# Side-chain replacements in a nanobody designed against ribosomal protein bS6

The target is small ribosomal subunit protein bS6 from Candidatus Gottesmanbacteria.

Target sequence: MQRKYELMLVLRPDFGIEEKPIREFVKKVSGDREVVELTIMGKKRLAYTIKKQTEGVYVAVTIAGPALKVVELEKQFKQGTDVLRYLLIVKE

Starting nanobody, numbered sequentially rather than by an antibody scheme: QLQLVESGGGLVQAGGSMRLSCAASGTSDIAAIGWHRQAPGKQRELVAKILDDFTSYDDSVKGRFTISRDNTKNTVYLQMNSLKVEDTAVYYCAAHLFNSGPREYWGQGTQVTVSS

This is the structural model for those sequences.
């Protein structure tokens, strides 16, 4: 079943704002899904400290393809230190 | 579970101002909050959205409406200035959470009536 999602990632600040590393990370997260749109919103101050960080790199992504399994997505993020928080919205 | 309660609606003359509030309770992980409106006989439309310090507005309200968030409260405001009769609608707030599934949470709505 095909789904469309908006995924906003807040990455650790020292990840940087370079498109190539961010696109590679997003591609890994999206798996077999198409990255329809990717916007690097920049490094921004957080409203509160997350994992000892006061800033994060905000990346907005539109993904289309097979349904995301939220549990698997969360396991992927917990195994690394790159994602401080995320927002997921279904676009149907 | 997250609950959203809108307040501040009522009757106002065209050209006037009004501030709506959206109070959230039940969690602190709110990522995005938007204001939507539904005029009689029309589809519900997004009016304004705030995510952290990012804001966006529908073209019909740019320069007249301002969305803001109180970081010490789970409360989002919609300041509406230079109101027009066509702004008459039921206004709803809606929210999404960080680090969660894609569920959208809605308030019950508050009526705004702009008289000429």
């Amino acid at each position: 079943m095909q789904r469309k999602y908006e995924l906003m990632l807040v990455l650790r600040p020292d990840f940087g704002i370079e498109e190539k590393p961010i696109r590679e990370f997003v591609k890994k997260v999206s798996g077999d899904r198409e990255v329809v749109e990717l916007t690097i919103m920049g490094k921004k101050r957080l409203a509160y400290t997350i994992k000892k960080q006061t800033e994060g790199v905000y990346v907005a992504v539109t993904i289309a393809g097979p349904a995301l399994k939220v549990v698997e997505l969360e396991k992927q993020f917990k195994q690394g230190t790159d994602v401080l928080r995320y927002l997921l919205i279904v676009k149907e | 579970q997250l609950q959203l309660v809108e307040s501040g609606g009522g009757l106002v003359q065209a050209g006037g101002s009004m501030r709506l509030s959206c109070a959230a309770s039940g969690t602190s992980d709110i990522a995005a909050i938007g204001w939507h409106r539904q005029a009689p006989g029309k589809q519900r439309e997004l009016v304004a959205k705030i995510l952290d310090d990012f804001t966006s507005y529908d073209d019909s309200v740019k320069g007249r409406f301002t969305i803001s968030r109180d970081n010490t409260k789970n409360t989002v405001y919609l300041q509406m200035n230079s109101l027009k009769v066509e702004d008459t609608a039921v206004y709803y707030c809606a929210a999404h959470l960080f680090n969660s599934g894609p569920r959208e949470y809605w308030g019950q709505g508050t009526q705004v009536t702009v008289s000429s």

Every structure and binding outcome described here is a computational prediction, not a measurement.

## 1. Proline 102 to threonine

With proline 102 to threonine in place in the binder's CDR3, the target is predicted to be engaged better than by the starting design. Pro102 lies against the target's strand residues Leu88, Ile89 and Val90, while Thr102 keeps only Leu88 and Val90.

The gains appear elsewhere. Binder Asp29 and Lys49 form salt bridges with target Arg85 and Glu6, respectively, and the backbone of binder Gly101 hydrogen-bonds to target Tyr86. Removing proline's rigid ring may let the loop, and with it the binder, settle differently. This candidate becomes the running best.

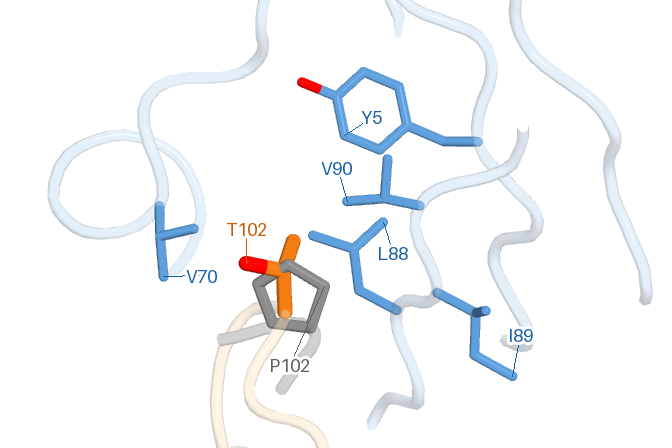
Proline 102 (gray) to threonine (orange), with target residues in blue, including Leu88, Ile89 and Val90. Dashes in these pictures mark polar contacts in a single prediction; the text counts only contacts that most of the models share.

## 2. Alanine 32 to lysine

The alanine 32 to lysine variant, altered in CDR1, is predicted to bind about as strongly as the running best. Ala32 only grazes target Leu87. The longer lysine reaches target Ile89, but the salt bridge from binder Lys49 to target Glu6 disappears. The gain and loss plausibly cancel, and alanine stays.

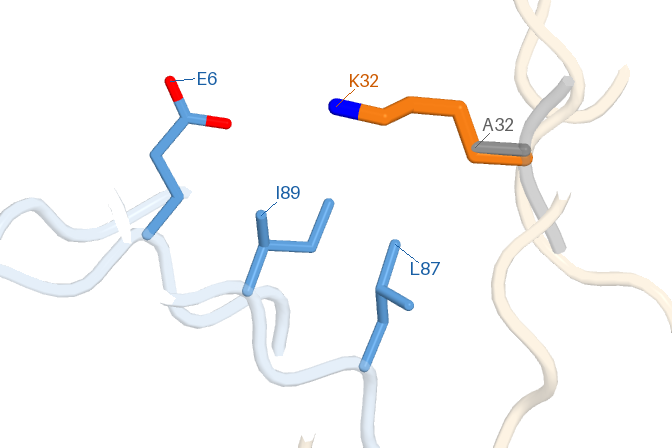
Alanine 32 to lysine, beside target Glu6, Leu87 and Ile89.

## 3. Glycine 101 to valine

Compared with the running best, glycine 101 to valine in CDR3 comes out far worse in the prediction. Gly101 hydrogen-bonds through its backbone to target Tyr86, whereas the valine variant cannot be placed reliably on the target. Glycine fits tight spaces and adopts backbone angles that other residues resist, and either property could matter here. The replacement is dropped.

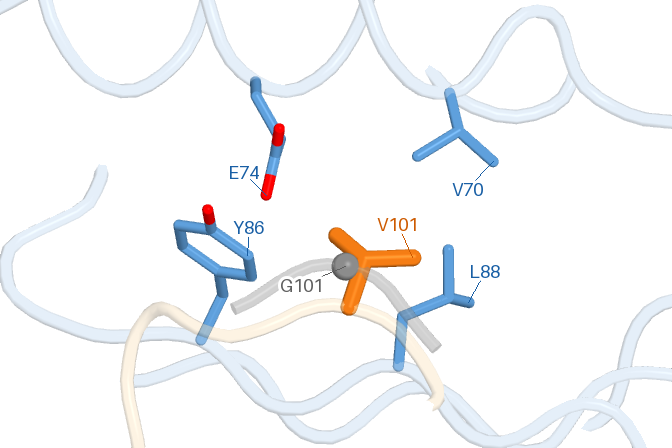
Glycine 101 to valine, with target Val70, Glu74, Tyr86 and Leu88.

## 4. Asparagine 99 to glycine

On changing asparagine 99 to glycine in CDR3, affinity is expected to decrease. Asn99 rests against target Arg85 and Tyr86, and it hydrogen-bonds to the Tyr86 backbone through both its own backbone and its side chain. Glycine keeps only the bond between backbones. The lost packing and side-chain bond probably account for the drop, so Asn99 is kept.

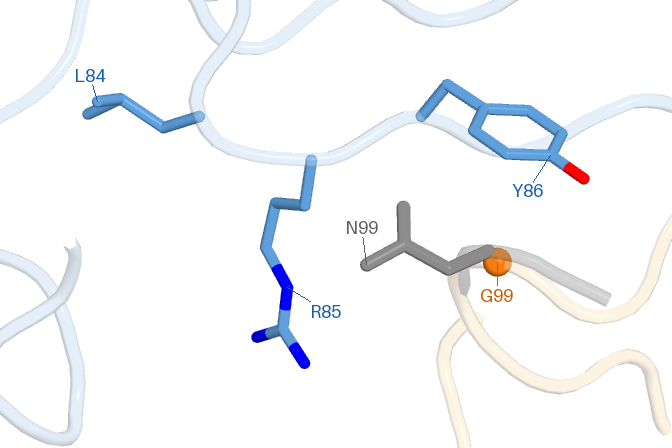
Asparagine 99 to glycine, next to target Leu84, Arg85 and Tyr86.

## 5. Threonine 102 to valine

The computed effect of threonine 102 to valine on binding is neutral. The two side chains have nearly the same branched shape, and both sit against target Leu88 and Val90. Since valine has no hydroxyl, threonine's advantage over proline seems to come from shape or backbone freedom rather than polarity. The running best keeps Thr102.

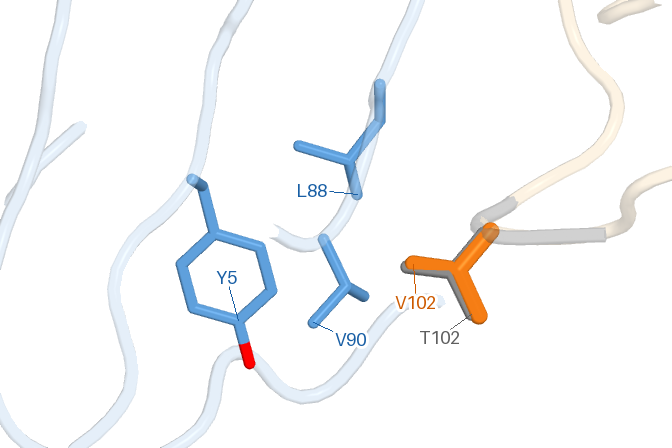
Threonine 102 to valine, with target Tyr5, Leu88 and Val90.

## 6. Asparagine 99 to tyrosine

The prediction places asparagine 99 to tyrosine below the running best. Tyrosine preserves the packing with target Arg85 and Tyr86 and the backbone pairing, and it also reaches target Glu74, Phe77 and Lys78. What it gives up is the side-chain hydrogen bond to the Tyr86 backbone. That bond appears to be worth more than the wider contact, and asparagine remains.

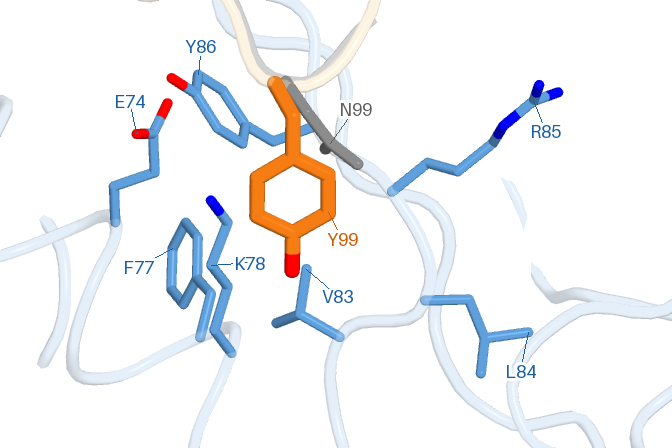
Asparagine 99 to tyrosine, among target Glu74, Phe77, Lys78, Arg85 and Tyr86.

## 7. Aspartate 52 to tyrosine

With aspartate 52 to tyrosine in CDR2, the modelled binder engages the target about as well as the running best does. Asp52 hydrogen-bonds to Tyr58 on a target strand. Tyrosine also makes such a bond and adds packing against target Lys44 and Tyr58. The contacts do not explain why this brings no benefit, and the replacement is not carried forward.

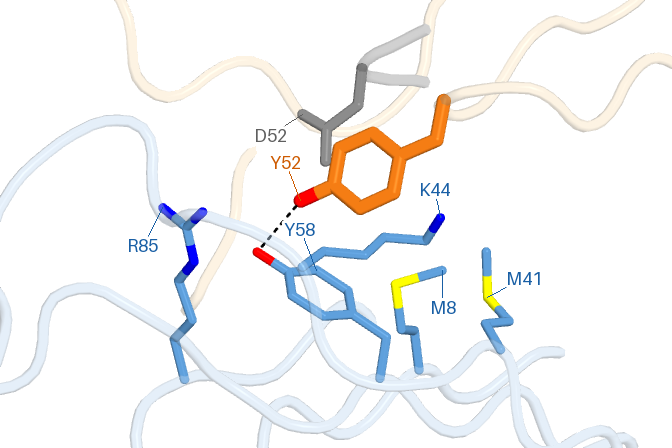
Aspartate 52 to tyrosine, near target Met8, Met41, Lys44 and Tyr58.

## 8. Phenylalanine 54 to isoleucine

The phenylalanine 54 to isoleucine variant seems, by prediction, to bind about as strongly as the running best. Either side chain at this CDR2 position leans on target Met41. A hydrophobic group of reasonable size is apparently enough for that contact, with or without a ring. Phe54 stays.

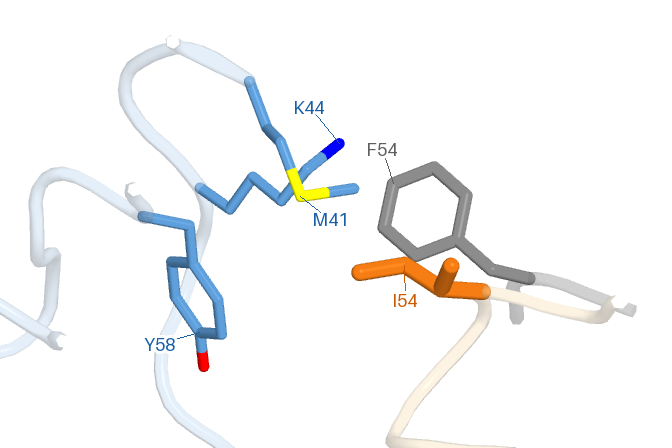
Phenylalanine 54 to isoleucine, with target Met41, Lys44 and Tyr58.

## 9. Phenylalanine 98 to methionine

Set against the running best, phenylalanine 98 to methionine in CDR3 is computed to be worse. Phe98 lies against target Arg85 and Leu87, and methionine touches both as well as Tyr86, so lost partners are not the explanation. A flat, rigid ring may simply cover this stretch of strand better than a flexible chain. The candidate is set aside.

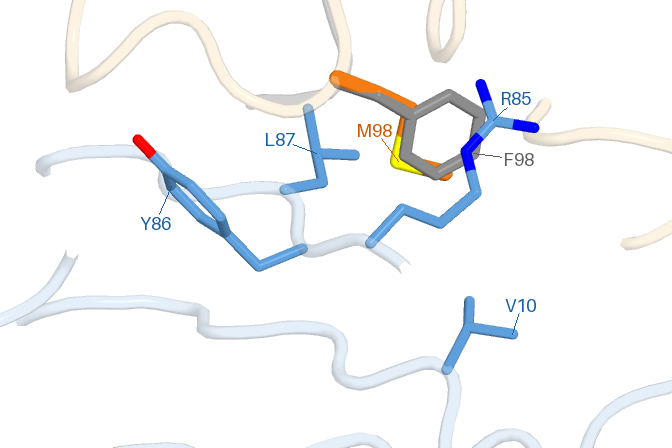
Phenylalanine 98 to methionine, beside target Val10, Arg85, Tyr86 and Leu87.

## 10. Asparagine 99 to phenylalanine

If we change asparagine 99 to phenylalanine, predicted affinity falls. Like tyrosine, phenylalanine adds contact with target Glu74, Phe77 and Lys78 and keeps the backbone pairing with Tyr86, but its side chain cannot hydrogen-bond to that backbone. Small and large replacements now share the same loss, which points to asparagine's amide as the useful feature. The running best is unchanged.

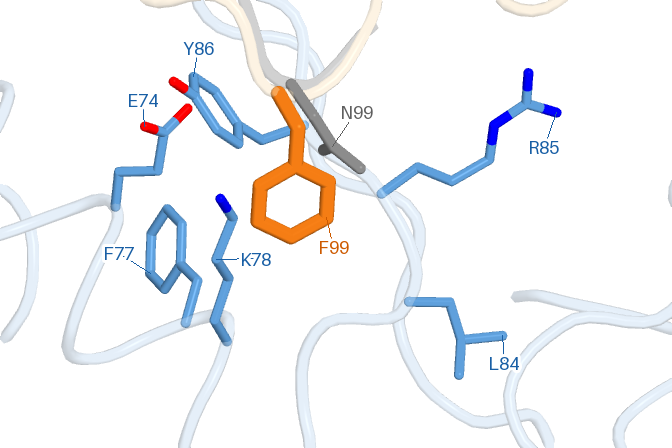
Asparagine 99 to phenylalanine, with target Glu74, Phe77, Lys78, Arg85 and Tyr86.

## 11. Aspartate 52 to valine

Aspartate 52 to valine has a favorable predicted effect on binding. The hydrogen bond to target Tyr58 gives way to nonpolar packing against Met8 and Tyr58. Partly burying a carboxylate costs it contact with water, so a compact hydrophobic residue may suit this patch better. Removing the charge is evidently not sufficient, because the bulkier tyrosine gives no gain. Val52 joins Thr102 in the running best.

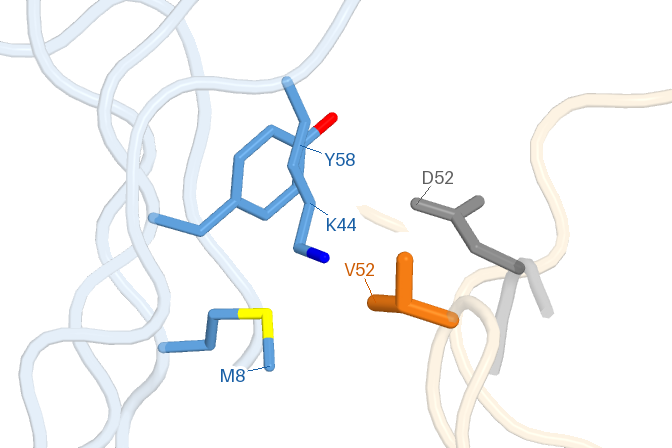
Aspartate 52 to valine, next to target Met8, Lys44 and Tyr58.

## 12. Asparagine 99 to lysine

Modelling puts asparagine 99 to lysine far below the running best. No dependable bound arrangement emerges, so there are no new contacts to compare with asparagine's hold on target Arg85 and Tyr86. Lysine is a poor mimic of a short amide, and its positive charge may be unwelcome beside Arg85. Asn99 is retained.

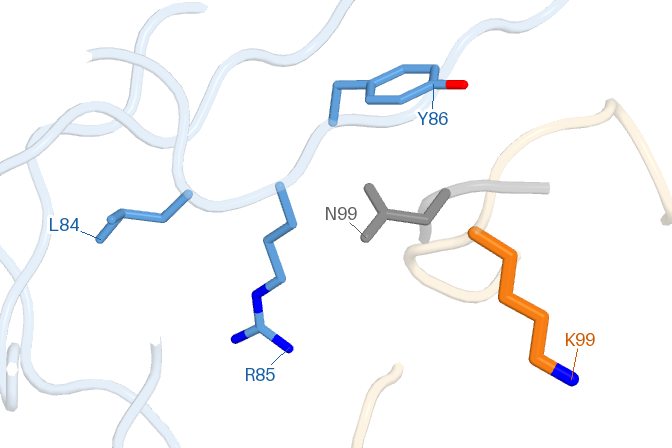
Asparagine 99 to lysine, with target Leu84, Arg85 and Tyr86.

## 13. Phenylalanine 98 to aspartate

With phenylalanine 98 to aspartate, predicted engagement of the target is far worse than for the running best. In that design the ring covers target Arg85, Tyr86 and Leu87, while the aspartate variant has no trustworthy placement. A carboxylate near Arg85 might look attractive, but this site seems to need a broad packing surface more than an opposite charge. The replacement is discarded.

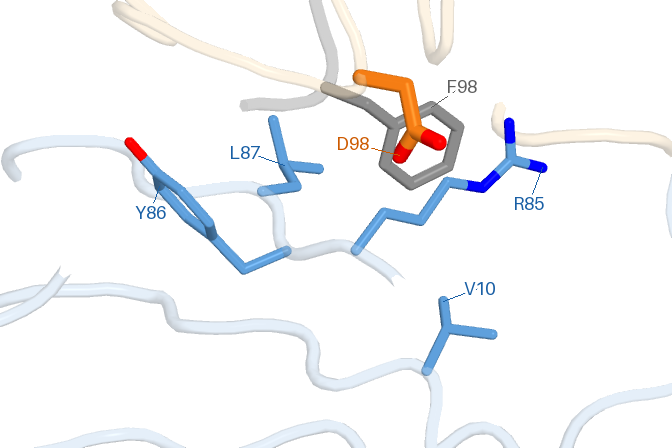
Phenylalanine 98 to aspartate, overlaid on the earlier design's pose, with target Val10, Arg85, Tyr86 and Leu87.

## 14. Phenylalanine 98 to histidine

The phenylalanine 98 to histidine variant is expected to bind less strongly than the running best. Histidine still meets target Arg85 and Tyr86 but loses Leu87, and a new contact between binder Val52 and target Met41 does not make up the difference. A smaller, more polar ring probably does only part of phenylalanine's job. Histidine is not adopted.

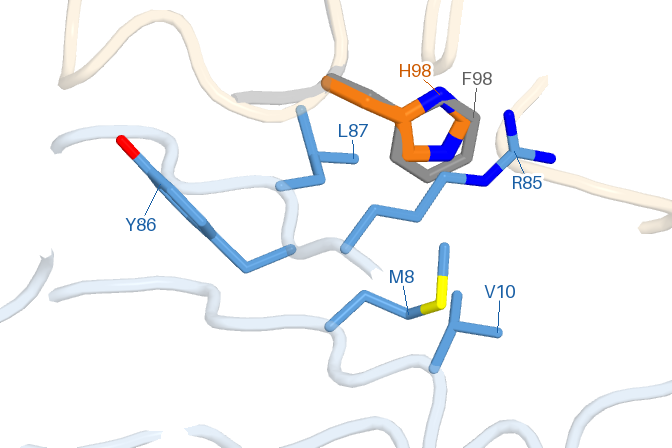
Phenylalanine 98 to histidine, among target Met8, Val10, Arg85, Tyr86 and Leu87.

## 15. Glycine 101 to tyrosine

For glycine 101 to tyrosine, the computed result is far worse than for the running best. Where Gly101 makes its backbone hydrogen bond to target Tyr86, the tyrosine variant yields no credible complex to inspect. Two quite different side chains now fare equally badly, which suggests that the loop depends on glycine's small size or flexibility. Gly101 stays.

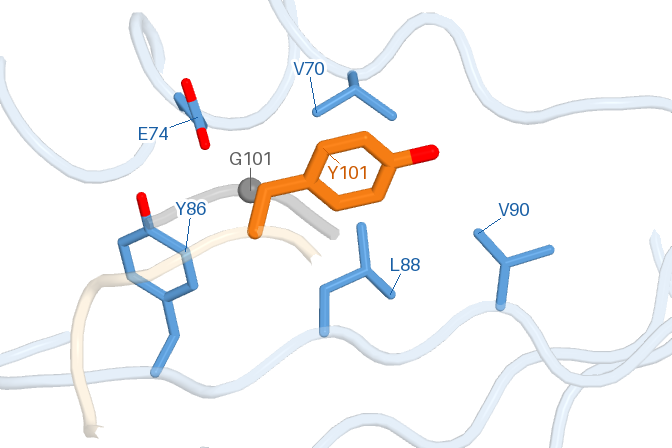
Glycine 101 to tyrosine, near target Val70, Glu74, Tyr86, Leu88 and Val90.

## 16. Histidine 96 to threonine

On changing histidine 96 to threonine in CDR3, affinity is predicted to drop sharply. His96 presses against target Leu87 and Ile89, and the shorter threonine hardly reaches either. Binder Lys49 also ceases to sit near the like-charged target Lys91, which should help if anything. Lost packing is therefore the likelier cause, and His96 is kept.

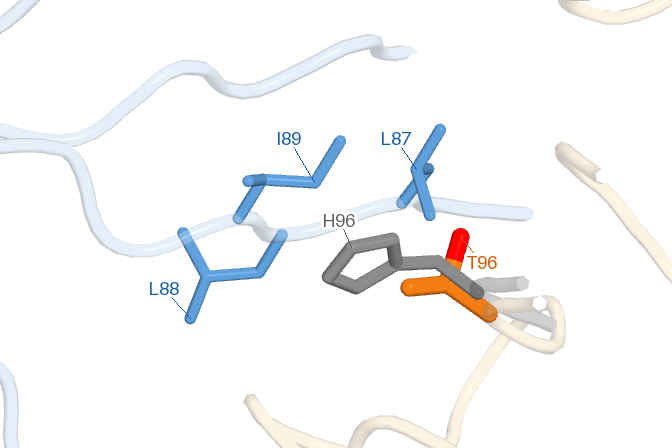
Histidine 96 to threonine, beside target Leu87, Leu88 and Ile89.

## 17. Phenylalanine 98 to isoleucine

The modelled effect of phenylalanine 98 to isoleucine on binding is strongly unfavorable. Phenylalanine spans target Arg85, Tyr86 and Leu87, but the isoleucine variant's position is too uncertain to assign contacts. Hydrophobicity alone appears insufficient: a chain that branches next to the backbone may lack the ring's reach and flat face. The same swap is tolerated at binder position 54, but here it is rejected.

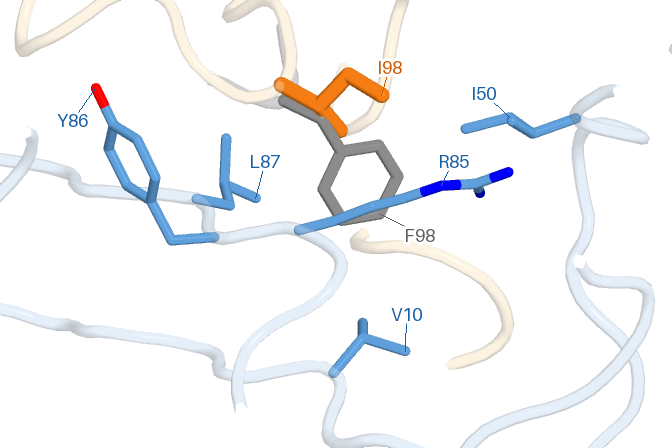
Phenylalanine 98 to isoleucine, with target Val10, Ile50, Arg85, Tyr86 and Leu87.

## 18. Aspartate 29 to serine

The prediction puts aspartate 29 to serine, in CDR1, level with the running best. Asp29 forms a salt bridge with target Arg85 and a hydrogen bond with Tyr48 in a target loop. Serine merely brushes Tyr48, while binder Phe54 picks up contact with target Lys44. Either those polar links add little, as is common near solvent, or the new packing offsets their loss. Asp29 remains.

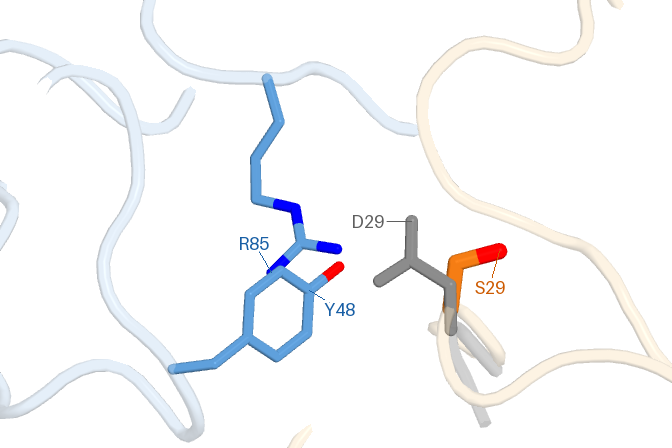
Aspartate 29 to serine, with target Tyr48 and Arg85.

## 19. Phenylalanine 98 to tryptophan

With phenylalanine 98 to tryptophan in place, the target is predicted to be engaged better than by the running best. Tryptophan keeps target Arg85, Tyr86 and Leu87 and extends to Met8, Val10 and Tyr58 on other strands. Binder Phe54 also gains contact with target Lys44. The larger ring system probably preserves the flat aromatic face while covering more of the sheet, and Trp98 is carried forward.

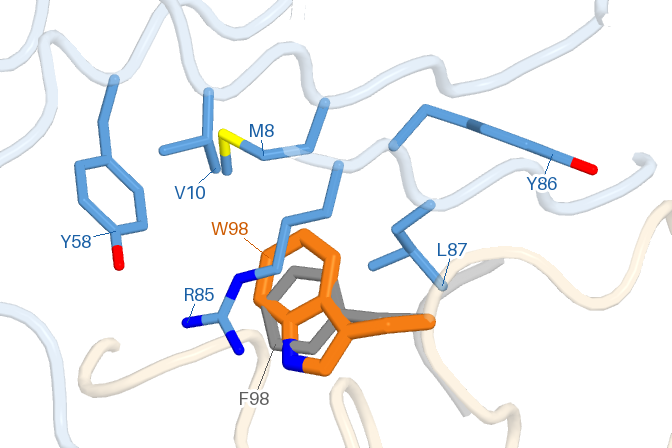
Phenylalanine 98 to tryptophan, among target Met8, Val10, Tyr58, Arg85, Tyr86 and Leu87.

## The resulting design and what the target asks of a binder

The best design overall combines proline 102 to threonine, aspartate 52 to valine and phenylalanine 98 to tryptophan. It is predicted to bind far better than the starting nanobody.

Final sequence: QLQLVESGGGLVQAGGSMRLSCAASGTSDIAAIGWHRQAPGKQRELVAKILVDFTSYDDSVKGRFTISRDNTKNTVYLQMNSLKVEDTAVYYCAAHLWNSGTREYWGQGTQVTVSS

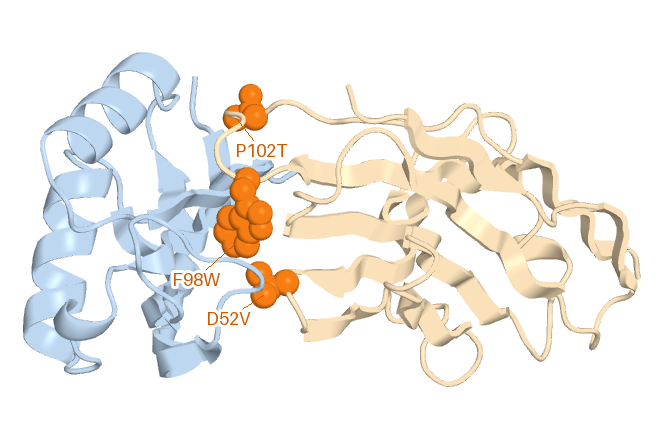
The final complex, with the target in pale blue, the binder in pale orange and the side chains that differ from the start as orange spheres.

The predictions favor a CDR3 that lies closely along the target strand from Arg85 to Val90. Binder position 98 does best with a large aromatic, tryptophan ahead of phenylalanine. Position 99 favors asparagine, whose side chain and backbone both bond to the backbone of target Tyr86. Position 101 favors glycine, and histidine at 96 supplies the reach to target Leu87 and Ile89. At binder position 102, threonine is preferred to proline, and valine serves about equally.

In CDR2, the predictions favor a compact hydrophobic residue at 52, against target Tyr58 and beside binder Leu51, which rests on target Met8. Binder position 54 accepts phenylalanine or isoleucine against target Met41. CDR1 positions 29 and 32 tolerate the replacements tried, even when a salt bridge is lost.

The changes that the predictions disfavor most are adding bulk at binder position 101, placing lysine at 99, placing aspartate or isoleucine at 98, and shortening 96 to threonine. Methionine or histidine at 98 and glycine at 99 are also best avoided, as are the aromatic rings tried at 99, which touch more of the target but sacrifice a hydrogen bond to its backbone.